Side-chain swaps in a minibinder against a Neisseriaceae phage associated protein

The target was a phage associated protein from Neisseriaceae.

Target sequence: MSVKELFKVILDKNKDFPIRTIHRTPMGVLPKPVALSIVQYEDDQGFYLFYLDETGREQTDTYHDTLDSAFKQAEFEFGIRKEEWIQSS

Starting binder sequence: QRFIIPPPASPDQLIRISLSGLTRDEVRRILRRNGIPADYLEDLPRPPPEPVTRPARDEDGRNYLWAMNLNVRKRDGGYAVTLTIRRVEDLDAQ

Predicted starting complex, target first:
Amino acid sequence: MSVKELFKVILDKNKDFPIRTIHRTPMGVLPKPVALSIVQYEDDQGFYLFYLDETGREQTDTYHDTLDSAFKQAEFEFGIRKEEWIQSS
Amino acid sequence: QRFIIPPPASPDQLIRISLSGLTRDEVRRILRRNGIPADYLEDLPRPPPEPVTRPARDEDGRNYLWAMNLNVRKRDGGYAVTLTIRRVEDLDAQ
């Protein structure tokens, strides 16, 4: 099964934006991700918003039935505007 | 009770819970607690179930609605589950 990265954005850790997400795991609260990507699996019509750590590995994700929903989620959580995203494919 | 973590305190906040390294049986238990059929795991990746909207009461006794999204993904020989909880409407704020 293949997955295609559609968009990616690097988060500015110095951006003055309120913390809107409390991200819990069994090992504790995770720090803000360093980047986000939007990907789509070959046989899936929806989109995953991946929250990437400093190694480039996804620490968590959310699923969206539209691309616009993924953009809106990132804007809510991190203040990322649609025009900040880099199109990968 | 389907979910024991208190909902976010304001509309500008959400709670995300991430569980990884889960066995198939652990995921099935989570799905059952949230009213999702266990055969949901057979066709991953797939769209998550419809978000669940529930009333809740905060510590000041105010009523509001919260919504939960749940998605499951195969990862590294096991499963990952993400729950995203947000407050969507304050029923007593007028």

All structures and binding outcomes here were predicted by computer, and none were measured.

The first variant was R16A, and predicted affinity fell. On the binder's first strand, Arg16 had paired its backbone with target Ile22 and Arg24. Its side chain lay against the target's Thr21, His23, Tyr51 and Thr60, hydrogen bonded to Tyr51 and formed a salt bridge with Glu77. The alanine version could not be placed reliably, which suggests that a methyl group was too little for this site.

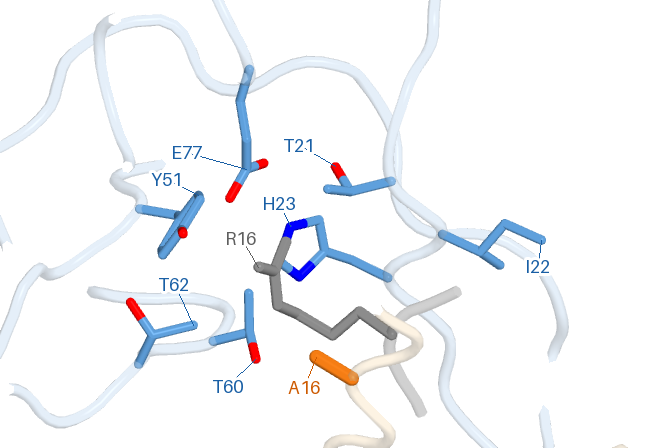
R16A near target Thr21, His23, Tyr51 and Glu77, with the old side chain gray, the new one orange and target residues blue. Only one of the repeated predictions is pictured each time, with dashes for its possible hydrogen bonds; a bond that most other predictions lack is treated as absent in the text.

With D12M/P47A, predicted affinity was far lower. Both swaps were in binder loops, where Asp12 had only grazed target Arg20 and Phe76, and Pro47 had rested on target Tyr63. No dependable binding mode emerged, so there were no new contacts to compare, and neither swap could be singled out.

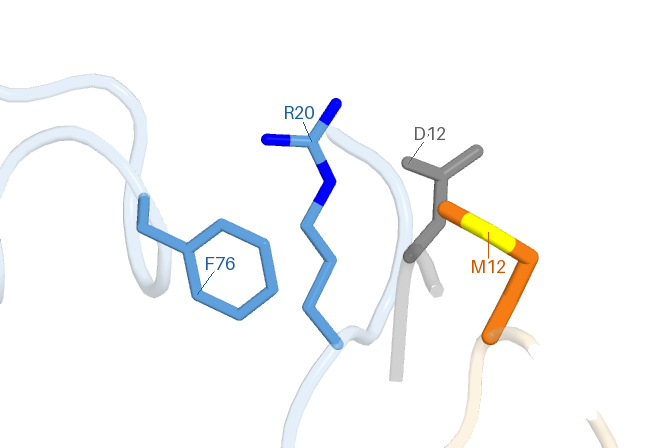
D12M near target Arg20 and Phe76, with the variant laid onto the parent's pose.

L14E/R16H raised predicted affinity and became the parent. Binder Leu14 had packed against target Thr21, Phe76 and Glu77. Glutamate kept the backbone pairing with target Arg20 and Ile22 and the Phe76 contact, and added a hydrogen bond to Gln73, though it sat near the like charge of Glu77. Binder His16 gave up arginine's links to target Tyr51 and Glu77 but still lay against Thr21 and His23. The pair came out ahead even though binder Ser18 and Thr82 lost contacts, and the two swaps' shares could not be separated.

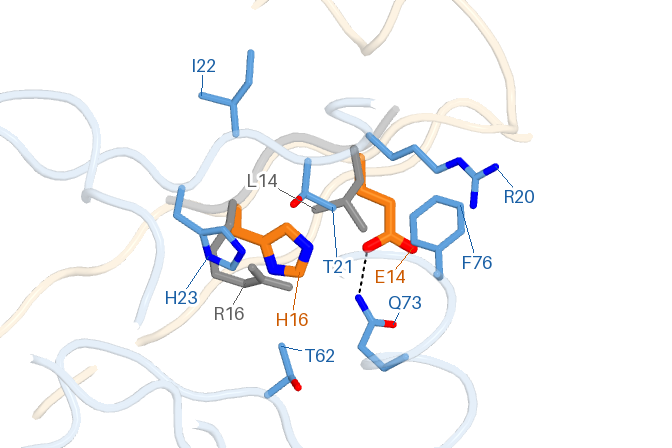
L14E/R16H beside target Thr21, His23, Gln73 and Phe76.

Predicted affinity dropped with L19V. Leucine and valine at this first-strand position both touched target Pro26, so the contacts did not explain the result. The shorter, beta-branched valine may simply have covered the proline ring less well.

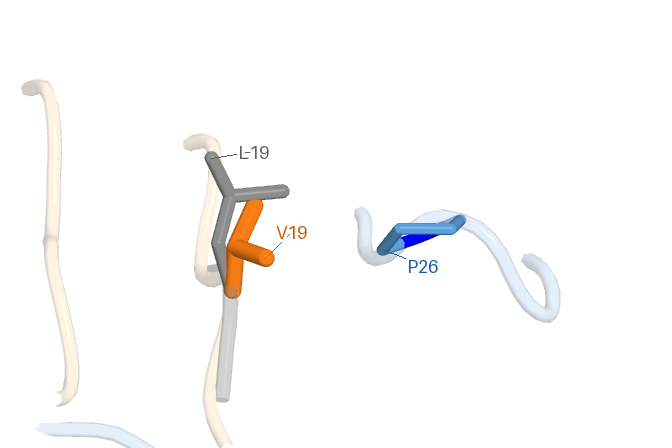
L19V beside target Pro26.

For P47H/N71W, predicted affinity was lower than the parent's. The binder's new His47 stayed against target Tyr63 and hydrogen bonded to it and to Asp44. On the binder's third strand, Trp71 kept asparagine's contact with Tyr63 but lost its hydrogen bond to target Asp61. Binder Arg73 also came off target Tyr48 and Phe50, so the bulkier rings may have disturbed the neighboring packing.

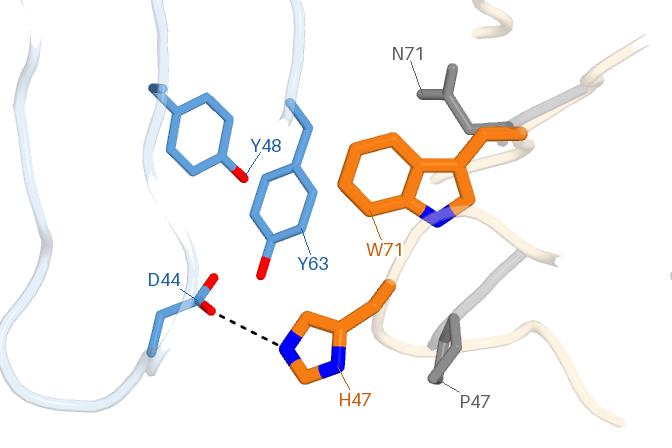
P47H/N71W near target Asp44, Tyr48 and Tyr63, with the parent laid onto the new pose.

D12P/P45G/D76N, a set of binder loop swaps, lowered predicted affinity. Pro12 settled against target Thr21 and Ile22, but Gly45 lost proline's packing on target Met1 and Tyr41, and neutral Asn76 lost aspartate's salt bridge to target Arg57. The whole binder also shifted, taking its Pro48 off target Tyr63. These losses may have outweighed the gains, though no one swap could be blamed.

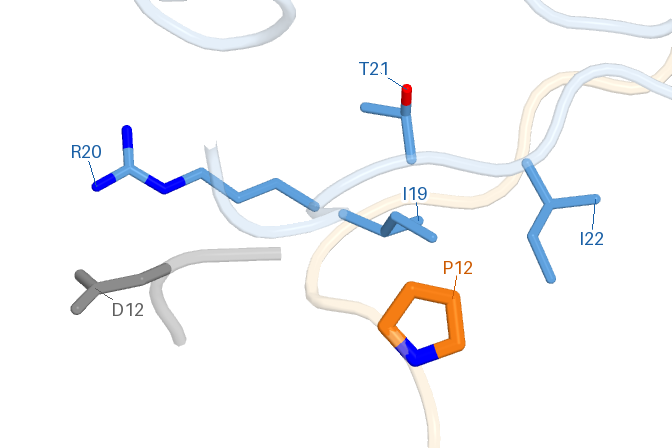
D12P near target Arg20, Thr21 and Ile22, with the parent laid onto the new pose.

Predicted affinity rose with P47L/W66V/A67T, which became the parent. Binder Leu47 kept the packing on target Tyr63 and reached Asp65 as well. Binder positions 66 and 67, on the third strand, had no lasting contact with the target before or after, so any effect from them was probably indirect. Elsewhere, binder Glu14 gained a hydrogen bond to target Thr21 and binder His16 one to target His23, while binder Asn71 let go of target Asp61. The gain could be credited only to the three swaps together.

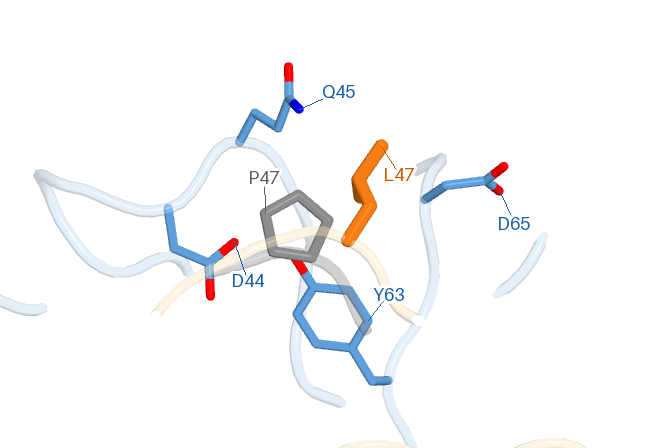
P47L beside target Tyr63 and Asp65.

E14D gave lower predicted affinity. Binder Asp14 kept the backbone pairing and still touched target Thr21, but lost the hydrogen bonds to Thr21 and Gln73 and the packing on Phe76. Aspartate has glutamate's charge on a chain one carbon shorter, so reach seemed to matter, particularly to the target helix bearing Gln73 and Phe76.

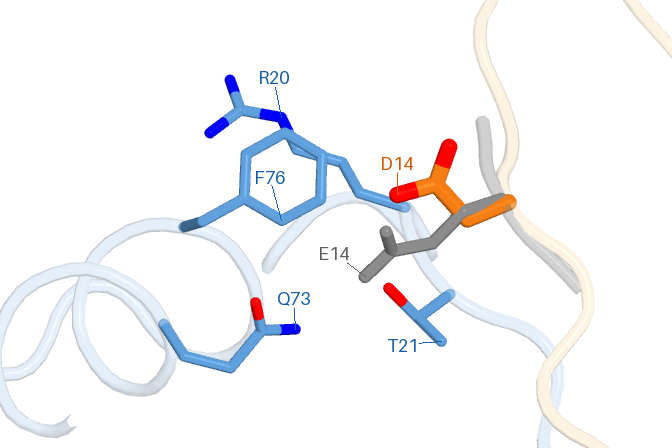
E14D near target Thr21, Gln73 and Phe76.

On making R75E, predicted affinity fell sharply. Arg75, on the binder's third strand, had formed a salt bridge with target Glu58. The glutamate version had no trustworthy placement on the target. Most likely the charge reversal turned attraction into repulsion at the acidic patch formed by target Glu58 and Asp61.

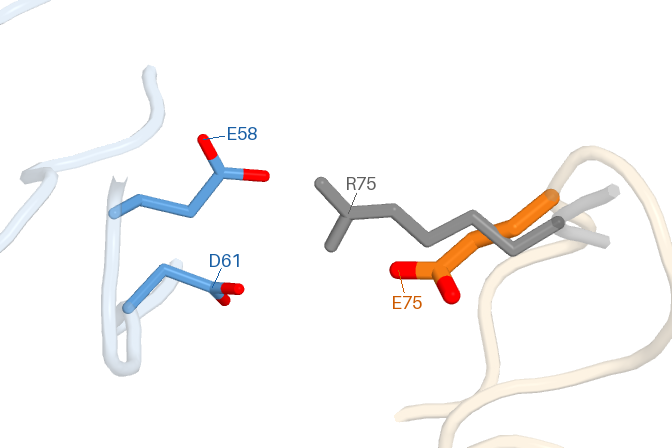
R75E near target Glu58 and Asp61, with the variant laid onto the parent's pose.

Predicted affinity was lower with E14A. Binder Ala14 retained only the backbone hydrogen bonds to target Arg20 and Ile22, leaving Thr21, Gln73 and Phe76 untouched. It also removed the like charge near target Glu77, but that relief apparently did not make up for the lost side-chain contacts.

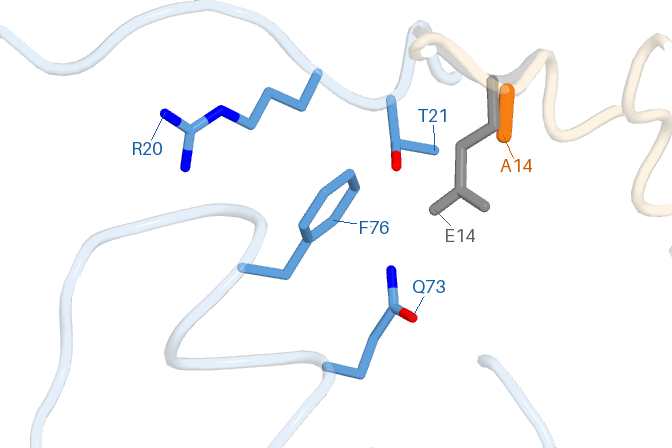
E14A near target Arg20, Thr21, Gln73 and Phe76.

P48K reduced predicted affinity. In the binder loop, Pro48 had lain on the ring of target Tyr63, whereas lysine formed a salt bridge with target Asp65 instead. Binder His16 also lost contacts with target His23, Thr60 and Thr62. A salt bridge on a flexible side chain was probably a poor trade for proline's packing and its restraint on the loop.

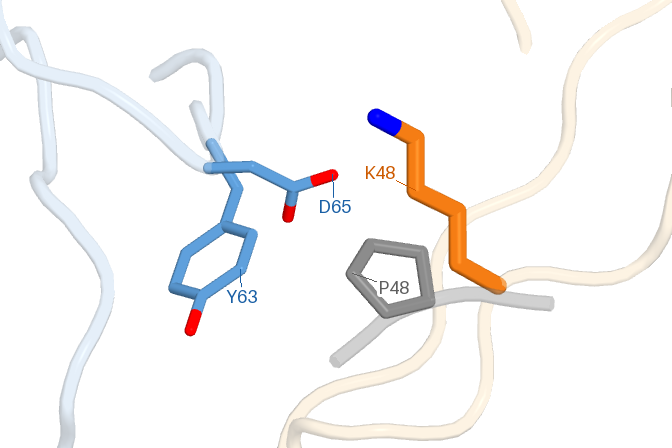
P48K near target Tyr63 and Asp65.

With E14G/P48R, predicted affinity went down. Binder Gly14, like alanine, offered only backbone pairing. Binder Arg48 left target Tyr63 and found no stable partner. Both changes resembled earlier unfavorable single swaps, so both may have contributed.

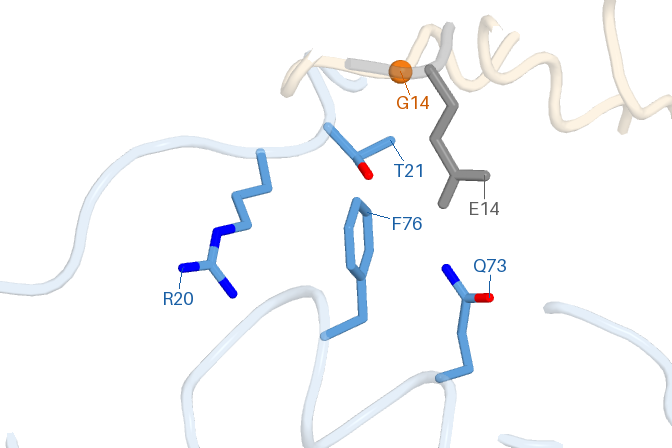
E14G near target Arg20, Thr21, Gln73 and Phe76.

R75K had higher predicted affinity and took over as the parent. Binder Lys75 made the same salt bridge to target Glu58 that arginine had, so the contacts gave no reason for the gain. Taken with R75E, it suggested that this position needed a positive charge but not arginine's guanidinium group.

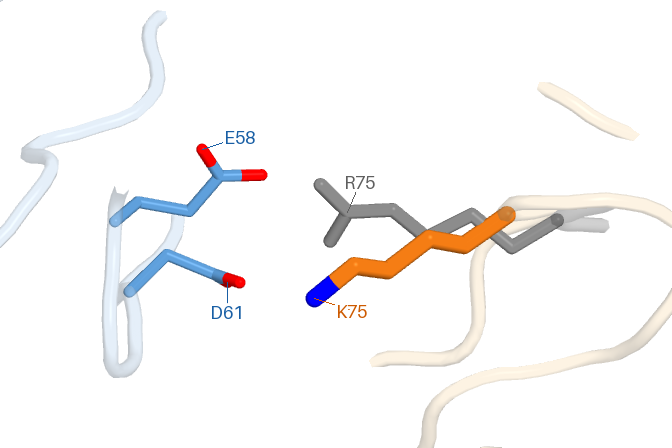
R75K near target Glu58 and Asp61.

Predicted affinity declined with S18P/L47M. On the binder's first strand, Ser18 had made a backbone hydrogen bond with target Arg24 and another hydrogen bond to Thr60. Proline, which has neither a backbone NH nor a hydroxyl, lost both and leaned on target Thr25. Binder Leu47 only brushed target Tyr63 in this parent, and methionine only brushed Asp65. The disrupted strand pairing looked the likelier cause, though it was not tested alone.

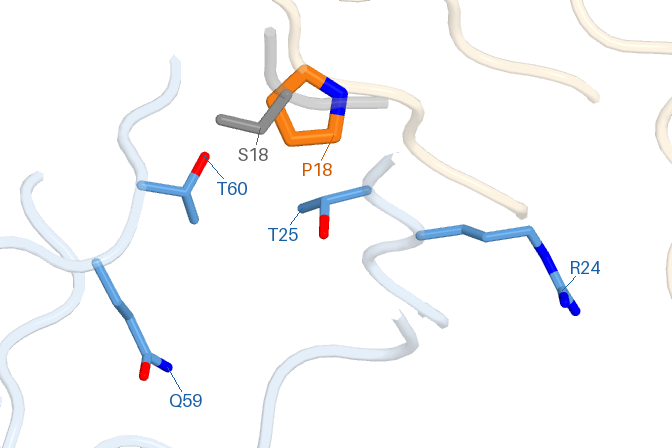
S18P near target Arg24, Thr25 and Thr60.

For E14D/L47V, predicted affinity was lower. Binder Asp14 did hydrogen bond to target Thr21 this time, but again missed Gln73 and Phe76. Binder Val47 lost leucine's light touch on target Tyr63. The result agreed with E14D alone and left valine's effect unknown.

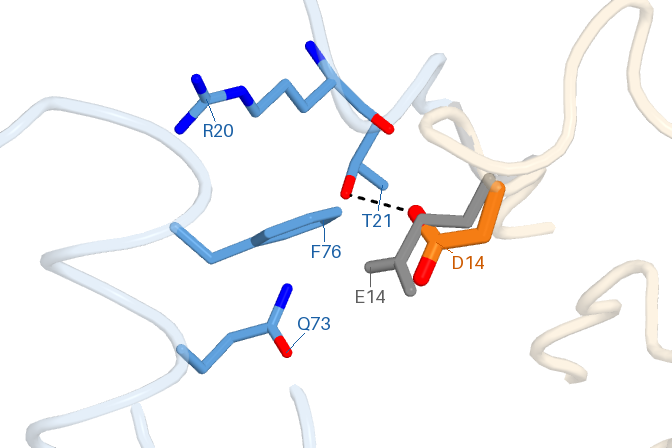
E14D beside target Arg20, Thr21, Gln73 and Phe76.

E14L/I17L/N71K brought predicted affinity down. Binder Leu14 packed on target Thr21 and Phe76, but its hydrocarbon side chain could not hydrogen bond to Thr21 or Gln73. Further along that strand, Leu17 packed on target Arg24 and Thr25, where isoleucine had just skimmed Arg24. Binder Lys71 exchanged asparagine's hydrogen bond to target Tyr48 for a salt bridge with Asp44. The loss of the Gln73 bond matched every other replacement of Glu14, but the accompanying swaps left the cause uncertain.

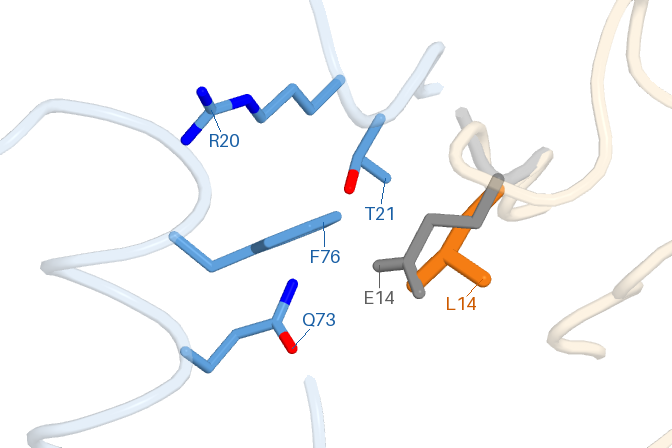
E14L near target Thr21, Gln73 and Phe76.

The best design was the R75K variant, which carried L14E/R16H/P47L/W66V/A67T/R75K relative to the start. Its predicted affinity was far higher than the starting binder's, and its interface was modelled with confidence.

Final binder sequence: QRFIIPPPASPDQEIHISLSGLTRDEVRRILRRNGIPADYLEDLPRLPPEPVTRPARDEDGRNYLVTMNLNVRKKDGGYAVTLTIRRVEDLDAQ

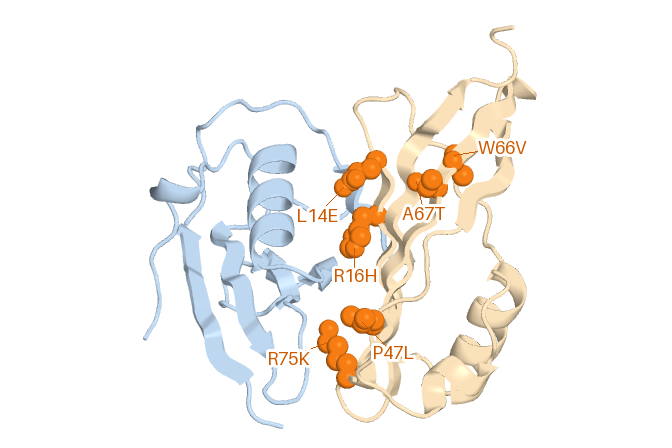
The final complex, with the target pale blue, the binder pale orange and side chains that differ from the start as orange spheres.

Overall, the predictions favored a binder whose first strand paired with target Arg20, Ile22 and Arg24 through binder positions 14, 16 and 18. Position 14 did best with glutamate, long enough to touch target Phe76 and polar enough to hydrogen bond to Thr21 and Gln73. Histidine at 16, introduced alongside that glutamate, fitted against target His23, Thr60 and Thr62. Serine at 18 supplied a hydrogen bond to target Thr60, and leucine at 19 was preferred to valine against target Pro26.

Away from that strand, the predictions favored positive side chains facing the target's acidic patch, with binder Lys75 on Glu58 and binder Arg73, which was never varied, on Glu58 and Asp61. Target Tyr63 was covered by binder Pro48 and Asn71, while the evidence for Leu47, Val66 and Thr67 applied only to the set. The clearest things to avoid were a negative charge at binder position 75, short side chains at 14, alanine at 16 and a long basic residue in place of Pro48. Proline at 18 was probably unfavorable too.